The starting design is a 67-residue helical minibinder that lies against its target, a bacterial general stress protein with an FMN-binding split barrel domain, mainly through its second and fourth helices. All effects on binding described here, like the structures themselves, come from computer prediction and not from experiment.

Target: MSPEELKKTILGFAASYAYSNLITIDSQGFPKSRMMENVALEEDLVFYFATFAASDKVAEIKAQPRVNVFLYRPDDHSSISVTGTADIVMDDDVRRAKWKEQWSGFWKQGYTDPGFALIRITPKKIMYLDYAAHQKEVLEL

Starting design: SKEELLREIYKLIFKYMNASEEEKASLMNMLRDMPEDKVKRFLKIMKEVLAEEGYVSLDEVLKRMAQ

In silico complex, binder last:
């Protein structure tokens, strides 16, 4: 599979699901995971997640940025594993671009709410496991 | 306590919300990070919506939270 075909496959996979597992590393060096709502994966393969600025996961990312994002597709047992780095985005333009109106129930001041943070995942490597083809495809970034 | 509030919310979400397991898990993650006073308000509104509609509509709960 060419890098361009693999990129399209990853984008199609991620677009099929609204939720991902985000794995962070805590202060003791242990992985922690939780289900996060996806902001749509863009063509640059950057993932965004909305969270509370005061959450443990934000503190963990600020302390050390290496993360993983994992998606499993039950229909065909395929998966993607995104290895990368995370940072916390409080920039108003980025927050406005990713804002969903239903989130006003969580953050009353909208996308400028100081409690509203975005986690931005910059991928370094994405592994696609194609279960039916018995193949593992890797996109290096 | 916040833990007691979250446990009660979890029971209502599990029993009365028509949503995927992923959506429910994501919501619980969000609520765990939410300040306790907002968690109390979320539970109160969830009970009101349940009483009025017979199920938990997350969109309706969030609309009322925003008010």
């Amino acid at each position: 599979m060419s890098p361009e075909e693999l990129k399209k496959t990853i984008l199609g996979f991620a677009a099929s699901y609204a939720y991902s597992n985000l794995i962070t590393i805590d202060s003791q060096g242990f992985p922690k995971s939780r289900m996060m709502e996806n902001v749509a994966l863009e063509e640059d393969l950057v993932f965004y997640f909305a969270t509370f600025a005061a959450s443990d996961k934000v503190a963990e990312i600020k302390a050390q940025p290496r993360v993983n994002v994992f998606l499993y597709r039950p229909d065909d047992h395929s998966s993607i594993s995104v290895t990368g780095t995370a940072d916390i985005v409080m920039d108003d333009d980025v927050r406005r671009a990713k804002w969903k109106e239903q989130w006003s129930g969580f953050w009353k001041q909208g996308y400028t709410d100081p409690g509203f943070a975005l986690i931005r995942i910059t991928p370094k490597k994405i592994m696609y496991l194609d279960y039916a083809a018995h193949q593992k495809e890797v996109l290096e970034l | 306590s916040k833990e007691e509030l979250l446990r009660e919310i979890y029971k209502l979400i599990f029993k009365y919300m028509n949503a995927s397991e992923e959506e429910k898990a994501s919501l619980m993650n969000m609520l765990r990070d939410m300040p306790e006073d907002k968690v109390k308000r979320f539970l109160k509104i969830m009970k009101e919506v349940l009483a009025e509609e017979g199920y938990v509509s997350l969109d309706e709960v969030l609309k009322r939270m925003a008010q």

Binder helix 2 runs from target Tyr19 and Met35 to an aromatic patch formed by Phe52, Phe106 and Trp107. Helix 4 rests on target residues 104 to 106. Each mutant is built on the running best, initially this design.

The first mutant combines Glu22Arg and Leu62Lys. Glu22 lies against target Tyr19 and Met35, and Leu62 against target Gly105 and Phe106. The model expects binding to fall sharply. No reliable bound arrangement emerges, perhaps because lysine brings a charge onto a nonpolar surface, though the charge reversal at 22 could also matter.

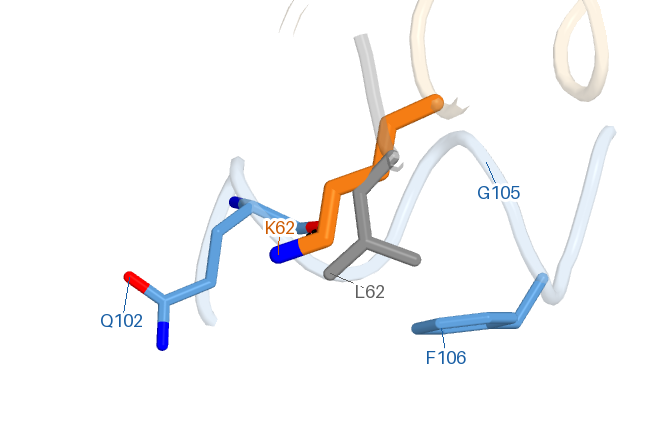
Leu62Lys near target Gly105 and Phe106, with the old side chain gray, the new one orange and target residues blue. In every panel, a dashed line is a polar contact in that particular model; a bond that most other predictions lack is treated as absent in the text.

Next come Ile9Val, away from the interface, and Ser26Ala, whose serine touches target Tyr19 and Met35 and hydrogen-bonds to the target's Glu37 backbone. Predicted binding is better than that of the running best, so both replacements are kept. Ala26 gives up the hydrogen bond but adds target Met36, while binder Pro35 reaches target Phe52 and Glu22 leaves target Met35. A small nonpolar side chain may let the helix sit more snugly.

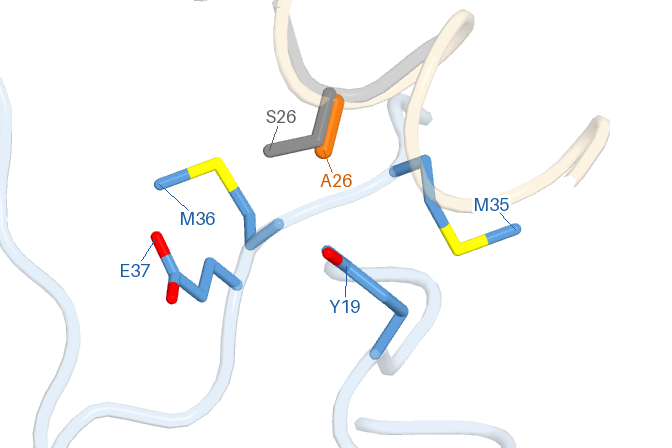
Ser26Ala with target Tyr19, Met35, Met36 and Glu37.

Asn29Asp changes a residue resting on target Arg34, and Asp37Glu one with no lasting target contact. I read the pair as a predicted gain, and it is carried forward. Asp29 keeps Arg34 and forms a salt bridge with target Lys57, while binder Leu27 meets target Phe106. An acid plausibly suits this basic neighborhood.

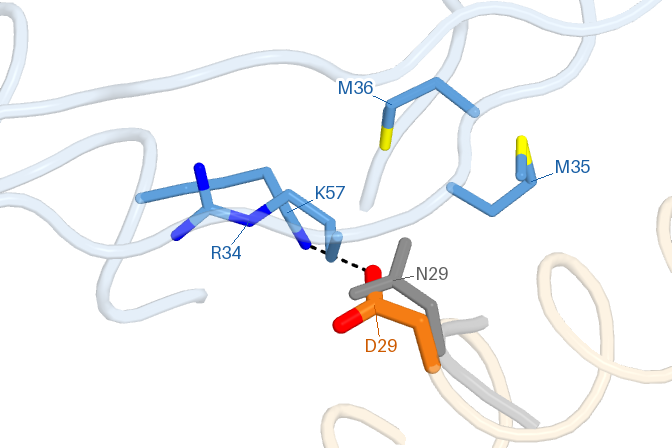
Asn29Asp with target Arg34 and Lys57.

Ser20Phe and Glu22Ile alter two neighbors of target Tyr19, which the serine only grazes. The model expects binding to fall. Phe20 finds no stable partner, while Ile22 touches target Tyr19 and Met35. The added nonpolar bulk apparently does not make up for the polar groups removed.

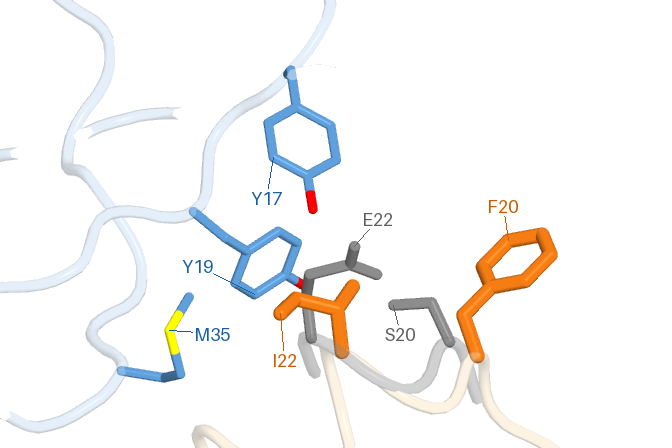
Glu22Ile and Ser20Phe with target Tyr17, Tyr19 and Met35.

Glu23Gln and Lys38Gln neutralize a residue lying on target Tyr19 and another hydrogen-bonded to the target's Phe106 backbone. Predicted binding surpasses that of the running best, and both are kept. Gln23 merely brushes Tyr19, and Gln38 preserves the bond. Binder Glu22 now hydrogen-bonds to target Tyr17, which may help, as may shedding charge at the interface.

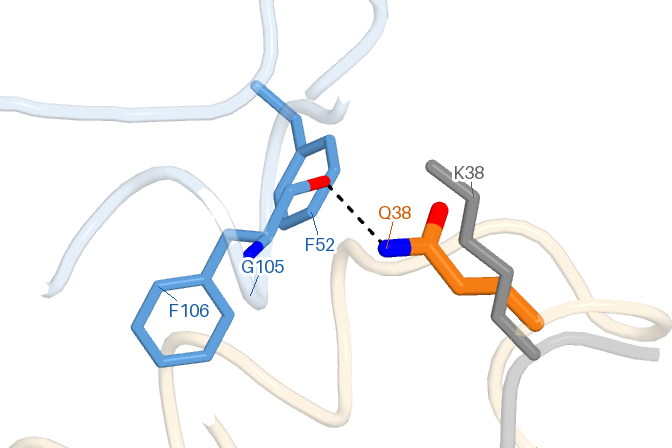
Lys38Gln with target Phe52, Gly105 and Phe106.

Glu22Asp shortens the acid touching target Tyr17 and Tyr19, and Gln38Met replaces the partner of the target's Phe106 backbone. As I see it, this is a predicted loss. Asp22 retains only Tyr19, and Met38 lies against target Phe52 and Phe106. Two hydrogen bonds are gone, and the new packing seems not to repay them.

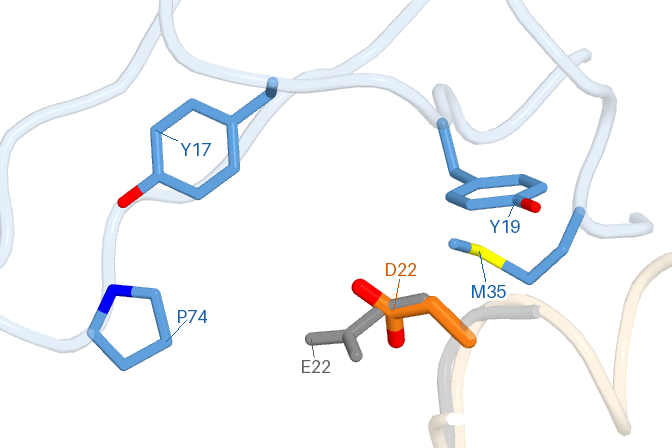
Glu22Asp with target Tyr17, Tyr19 and Met35.

Met30Arg comes with Asp33Met. Met30 nestles among target Phe52, Phe106 and Trp107, while Asp33 touches target Phe52 and Ser55 and pairs with Lys57. The model expects binding to drop steeply. It cannot place the binder with confidence, probably because a charge enters the aromatic patch, a salt bridge disappears, or both.

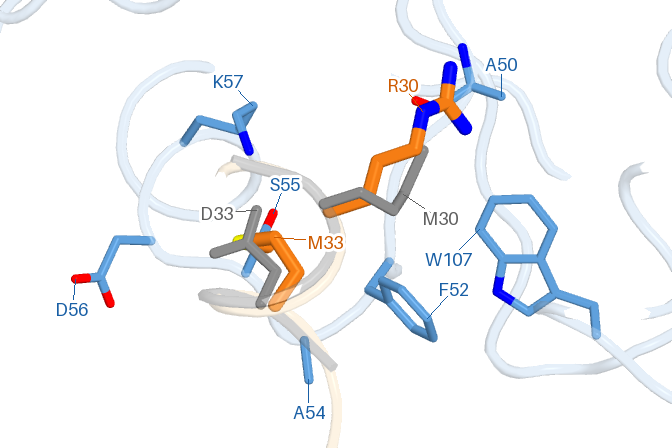
Met30Arg and Asp33Met, overlaid on the earlier design's pose, with target Phe52, Ser55, Lys57 and Trp107.

Gln38Met again changes the residue bonded to the target's Phe106 backbone, now alongside Met65His, whose methionine covers target Gly105. Predicted binding is far worse than that of the running best. Met38 again trades its bond for packing. His65 hydrogen-bonds to target Gly105 and Lys108, but binder Gln67 loses its backbone bond to Lys108 and Ala26 leaves target Met36. The new bonds may come at the price of a poorer overall fit.

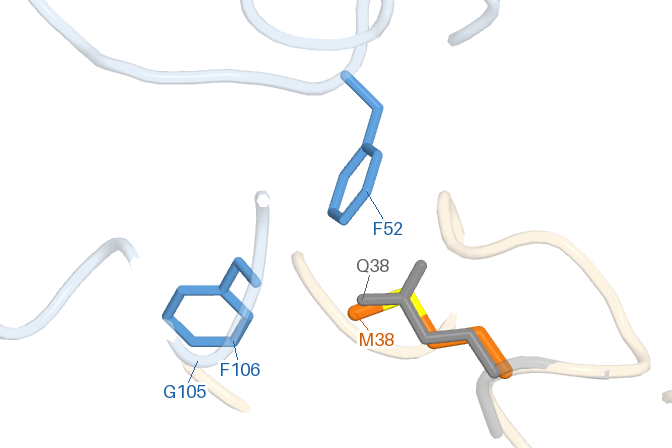
Gln38Met with target Phe52, Gly105 and Phe106.

In Leu62Phe with Gln67Met, the leucine spans target Gly105 and Phe106, and the glutamine's backbone bonds to target Lys108. I take this as a large predicted loss. Phe62 touches only Phe106, Met67 hardly reaches Lys108, and binder Leu27 slips off Phe106. The ring may be too bulky for this spot.

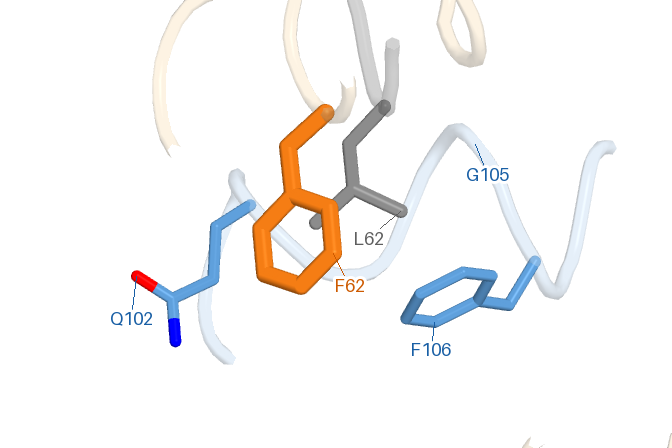
Leu62Phe with target Gln102, Gly105 and Phe106.

Met34Ala trims a side chain bridging target Phe52 and Phe106, and Ala66Asp adds charge against target Ser104. The model expects binding to weaken. Ala34 reaches only Phe52. Asp66 hydrogen-bonds to Ser104, but binder Leu62 loses target Gly105 and Gln67 its bond to target Lys108. The lost contacts probably outweigh the new bond.

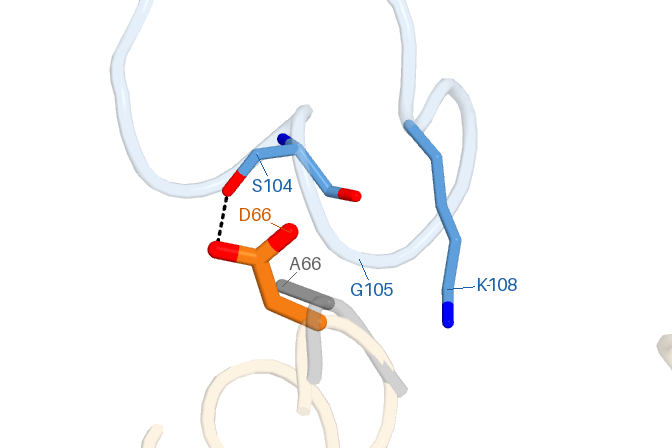
Ala66Asp with target Ser104, Gly105 and Lys108.

Glu22Asp, at the contact with target Tyr17 and Tyr19, is now paired with Met65Ile, over target Gly105. Predicted binding is below that of the running best. Asp22 touches target Tyr19 and Met35 but again misses Tyr17, suggesting it is too short. Ile65 keeps Gly105, while the binder's Ala26 and Gln67 lose their links to target Met36 and Lys108, respectively.

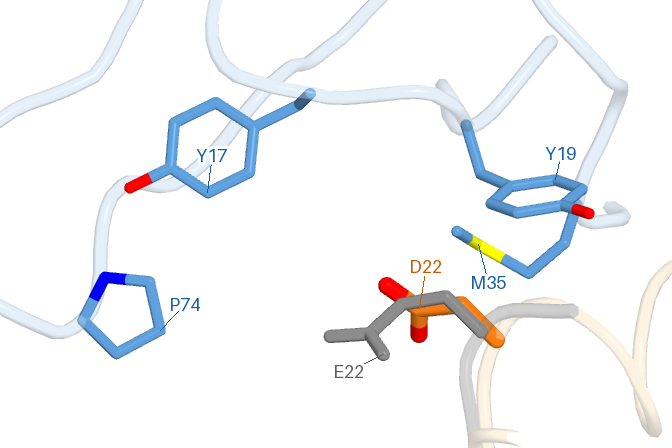
Glu22Asp with target Tyr17, Tyr19, Met35 and Pro74.

Asp33Met and Met34Ile change the acid paired with target Lys57 and the methionine on target Phe52 and Phe106. To me, the prediction amounts to a heavy loss. No dependable pose is found, as with the earlier mutant carrying Met33. That points toward the salt bridge, although Asp33Met is never tested alone.

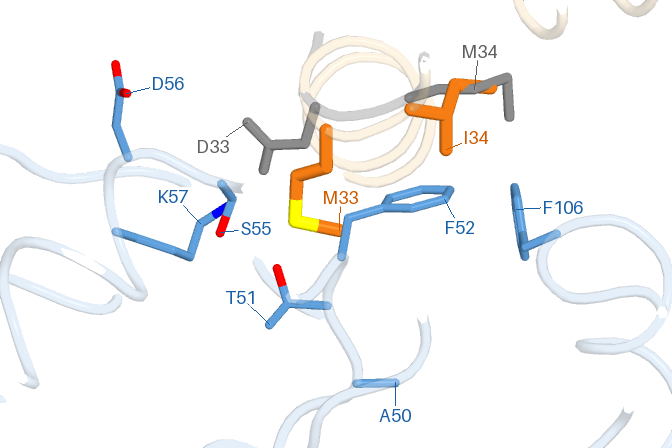
Asp33Met and Met34Ile, overlaid on the earlier design's pose, with target Phe52, Lys57 and Phe106.

Ala26Thr and Leu27Pro sit in helix 2, where the alanine touches target Met35 and Met36 and the leucine target Phe106. The model expects binding to fall a long way. Thr26 leaves both methionines and makes a backbone hydrogen bond to target Tyr19. Pro27 keeps Phe106, but binder Glu22 loses both target tyrosines. Proline probably distorts the helix, and threonine may crowd it.

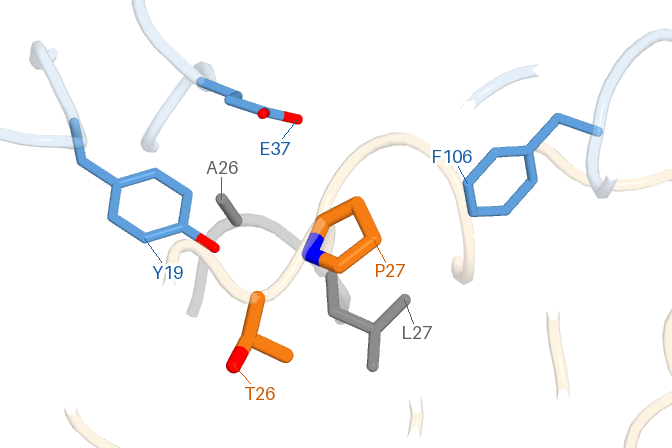
Ala26Thr and Leu27Pro with target Tyr19, Glu37 and Phe106, the old binder overlaid on the new pose.

Gln23Phe enlarges a residue skimming target Tyr19, and Pro35Val alters a loop residue on target Phe52. Predicted binding is much worse than that of the running best. Phe23 settles on Tyr19, but Val35 has no consistent contact, and the binder's hydrogen bonds to target Tyr17 and Phe106 vanish. Proline may have been shaping the loop that positions Gln38.

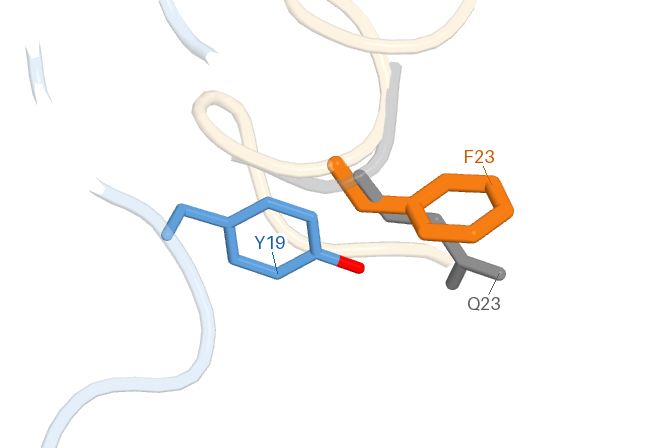
Gln23Phe with target Tyr19.

Gln23Val changes the same light contact with target Tyr19, while Ala25Tyr changes a residue on target Met35. I see a non-event for predicted binding, so the running best stays. Val23 rests on Tyr19 and Tyr25 on Met35, which binder Glu22 gains and Ala26 loses. Contacts seem to be redistributed without net benefit.

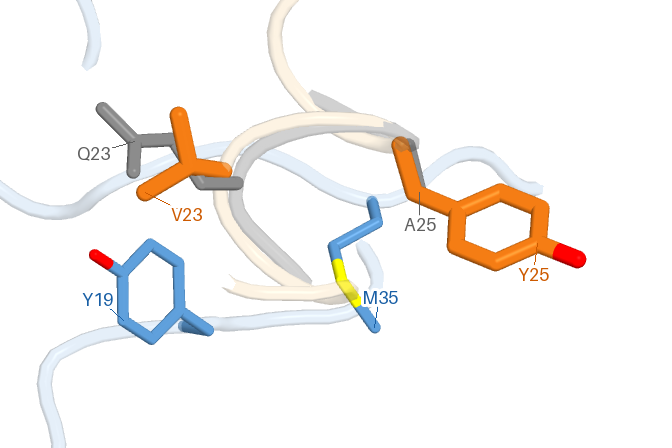
Ala25Tyr and Gln23Val with target Tyr19 and Met35.

Met34Ala returns, at the contact with target Phe52 and Phe106, together with Met65Phe, over target Gly105. The model expects binding to decline. Ala34 again loses Phe106. Phe65 and the binder's Leu31 and Gln38 pack against that ring, but Leu27 and Leu62 leave it, suggesting a reshuffled, less favorable fit.

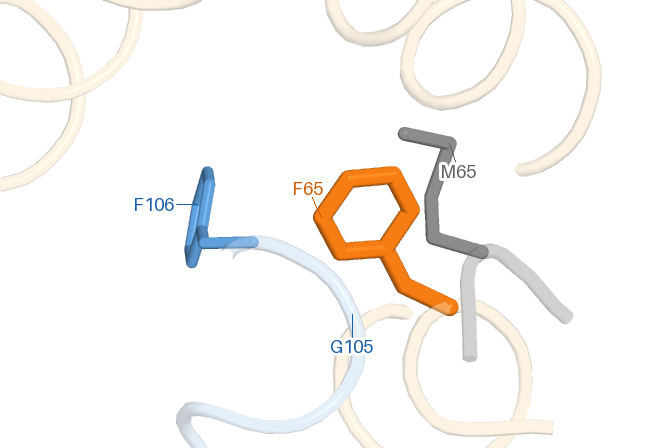
Met65Phe with target Gly105 and Phe106.

Arg41Tyr removes a positive charge close to target Lys108, and Ala66Glu lengthens the residue on target Ser104. Predicted binding is weaker than that of the running best. Tyr41 makes no lasting contact, Glu66 stays on Ser104, and Gln67 loses its bond to Lys108. That bond also vanished with Asp66, so an acid here may unsettle the binder's tail.

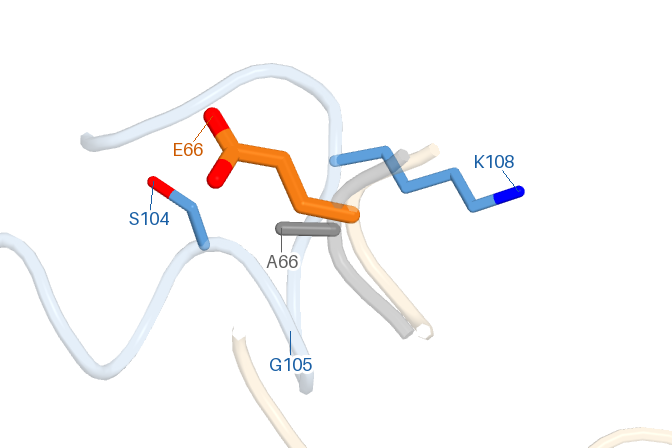
Ala66Glu with target Ser104, Gly105 and Lys108.

The best design overall carries Ile9Val, Glu23Gln, Ser26Ala, Asn29Asp, Asp37Glu and Lys38Gln. It is predicted to bind far better than the start, with a confidently modelled interface.

Final design: SKEELLREVYKLIFKYMNASEEQKAALMDMLRDMPEEQVKRFLKIMKEVLAEEGYVSLDEVLKRMAQ

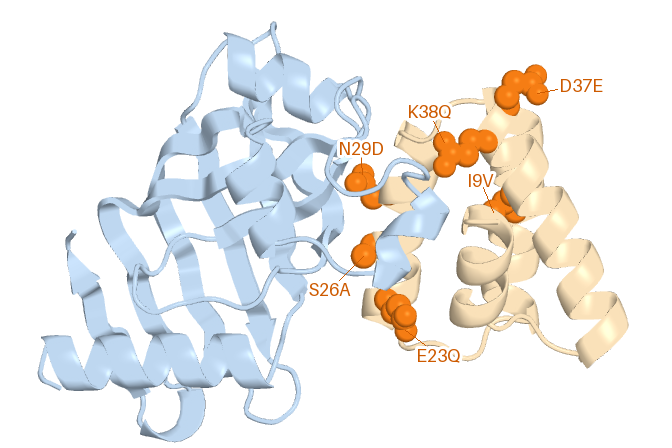
The final complex, with the target pale blue, the binder pale orange and side chains that differ from the start as orange spheres.

Because replacements came in pairs, lessons about single positions remain inferences. The predictions favor nonpolar side chains around target Phe52, Phe106 and Trp107, supplied by binder Leu27, Met30, Met34, Pro35 and Leu62. They favor acids at binder positions 29 and 33 facing target Lys57, and alanine at 26 against target Met35 and Met36. Binder Glu22 has the reach to hydrogen-bond to target Tyr17, and Gln38 offers a neutral donor to the target's Phe106 backbone. Met65 and Ala66 suit target Gly105 and Ser104, while binder positions 23 and 25 show some tolerance.

The predictions argue against putting charge into the aromatic patch, removing Asp33, shortening Glu22 or Met34, placing proline within helix 2, and adding rings or acids where helix 4 meets the target. A new contact is seldom favored when it costs established ones.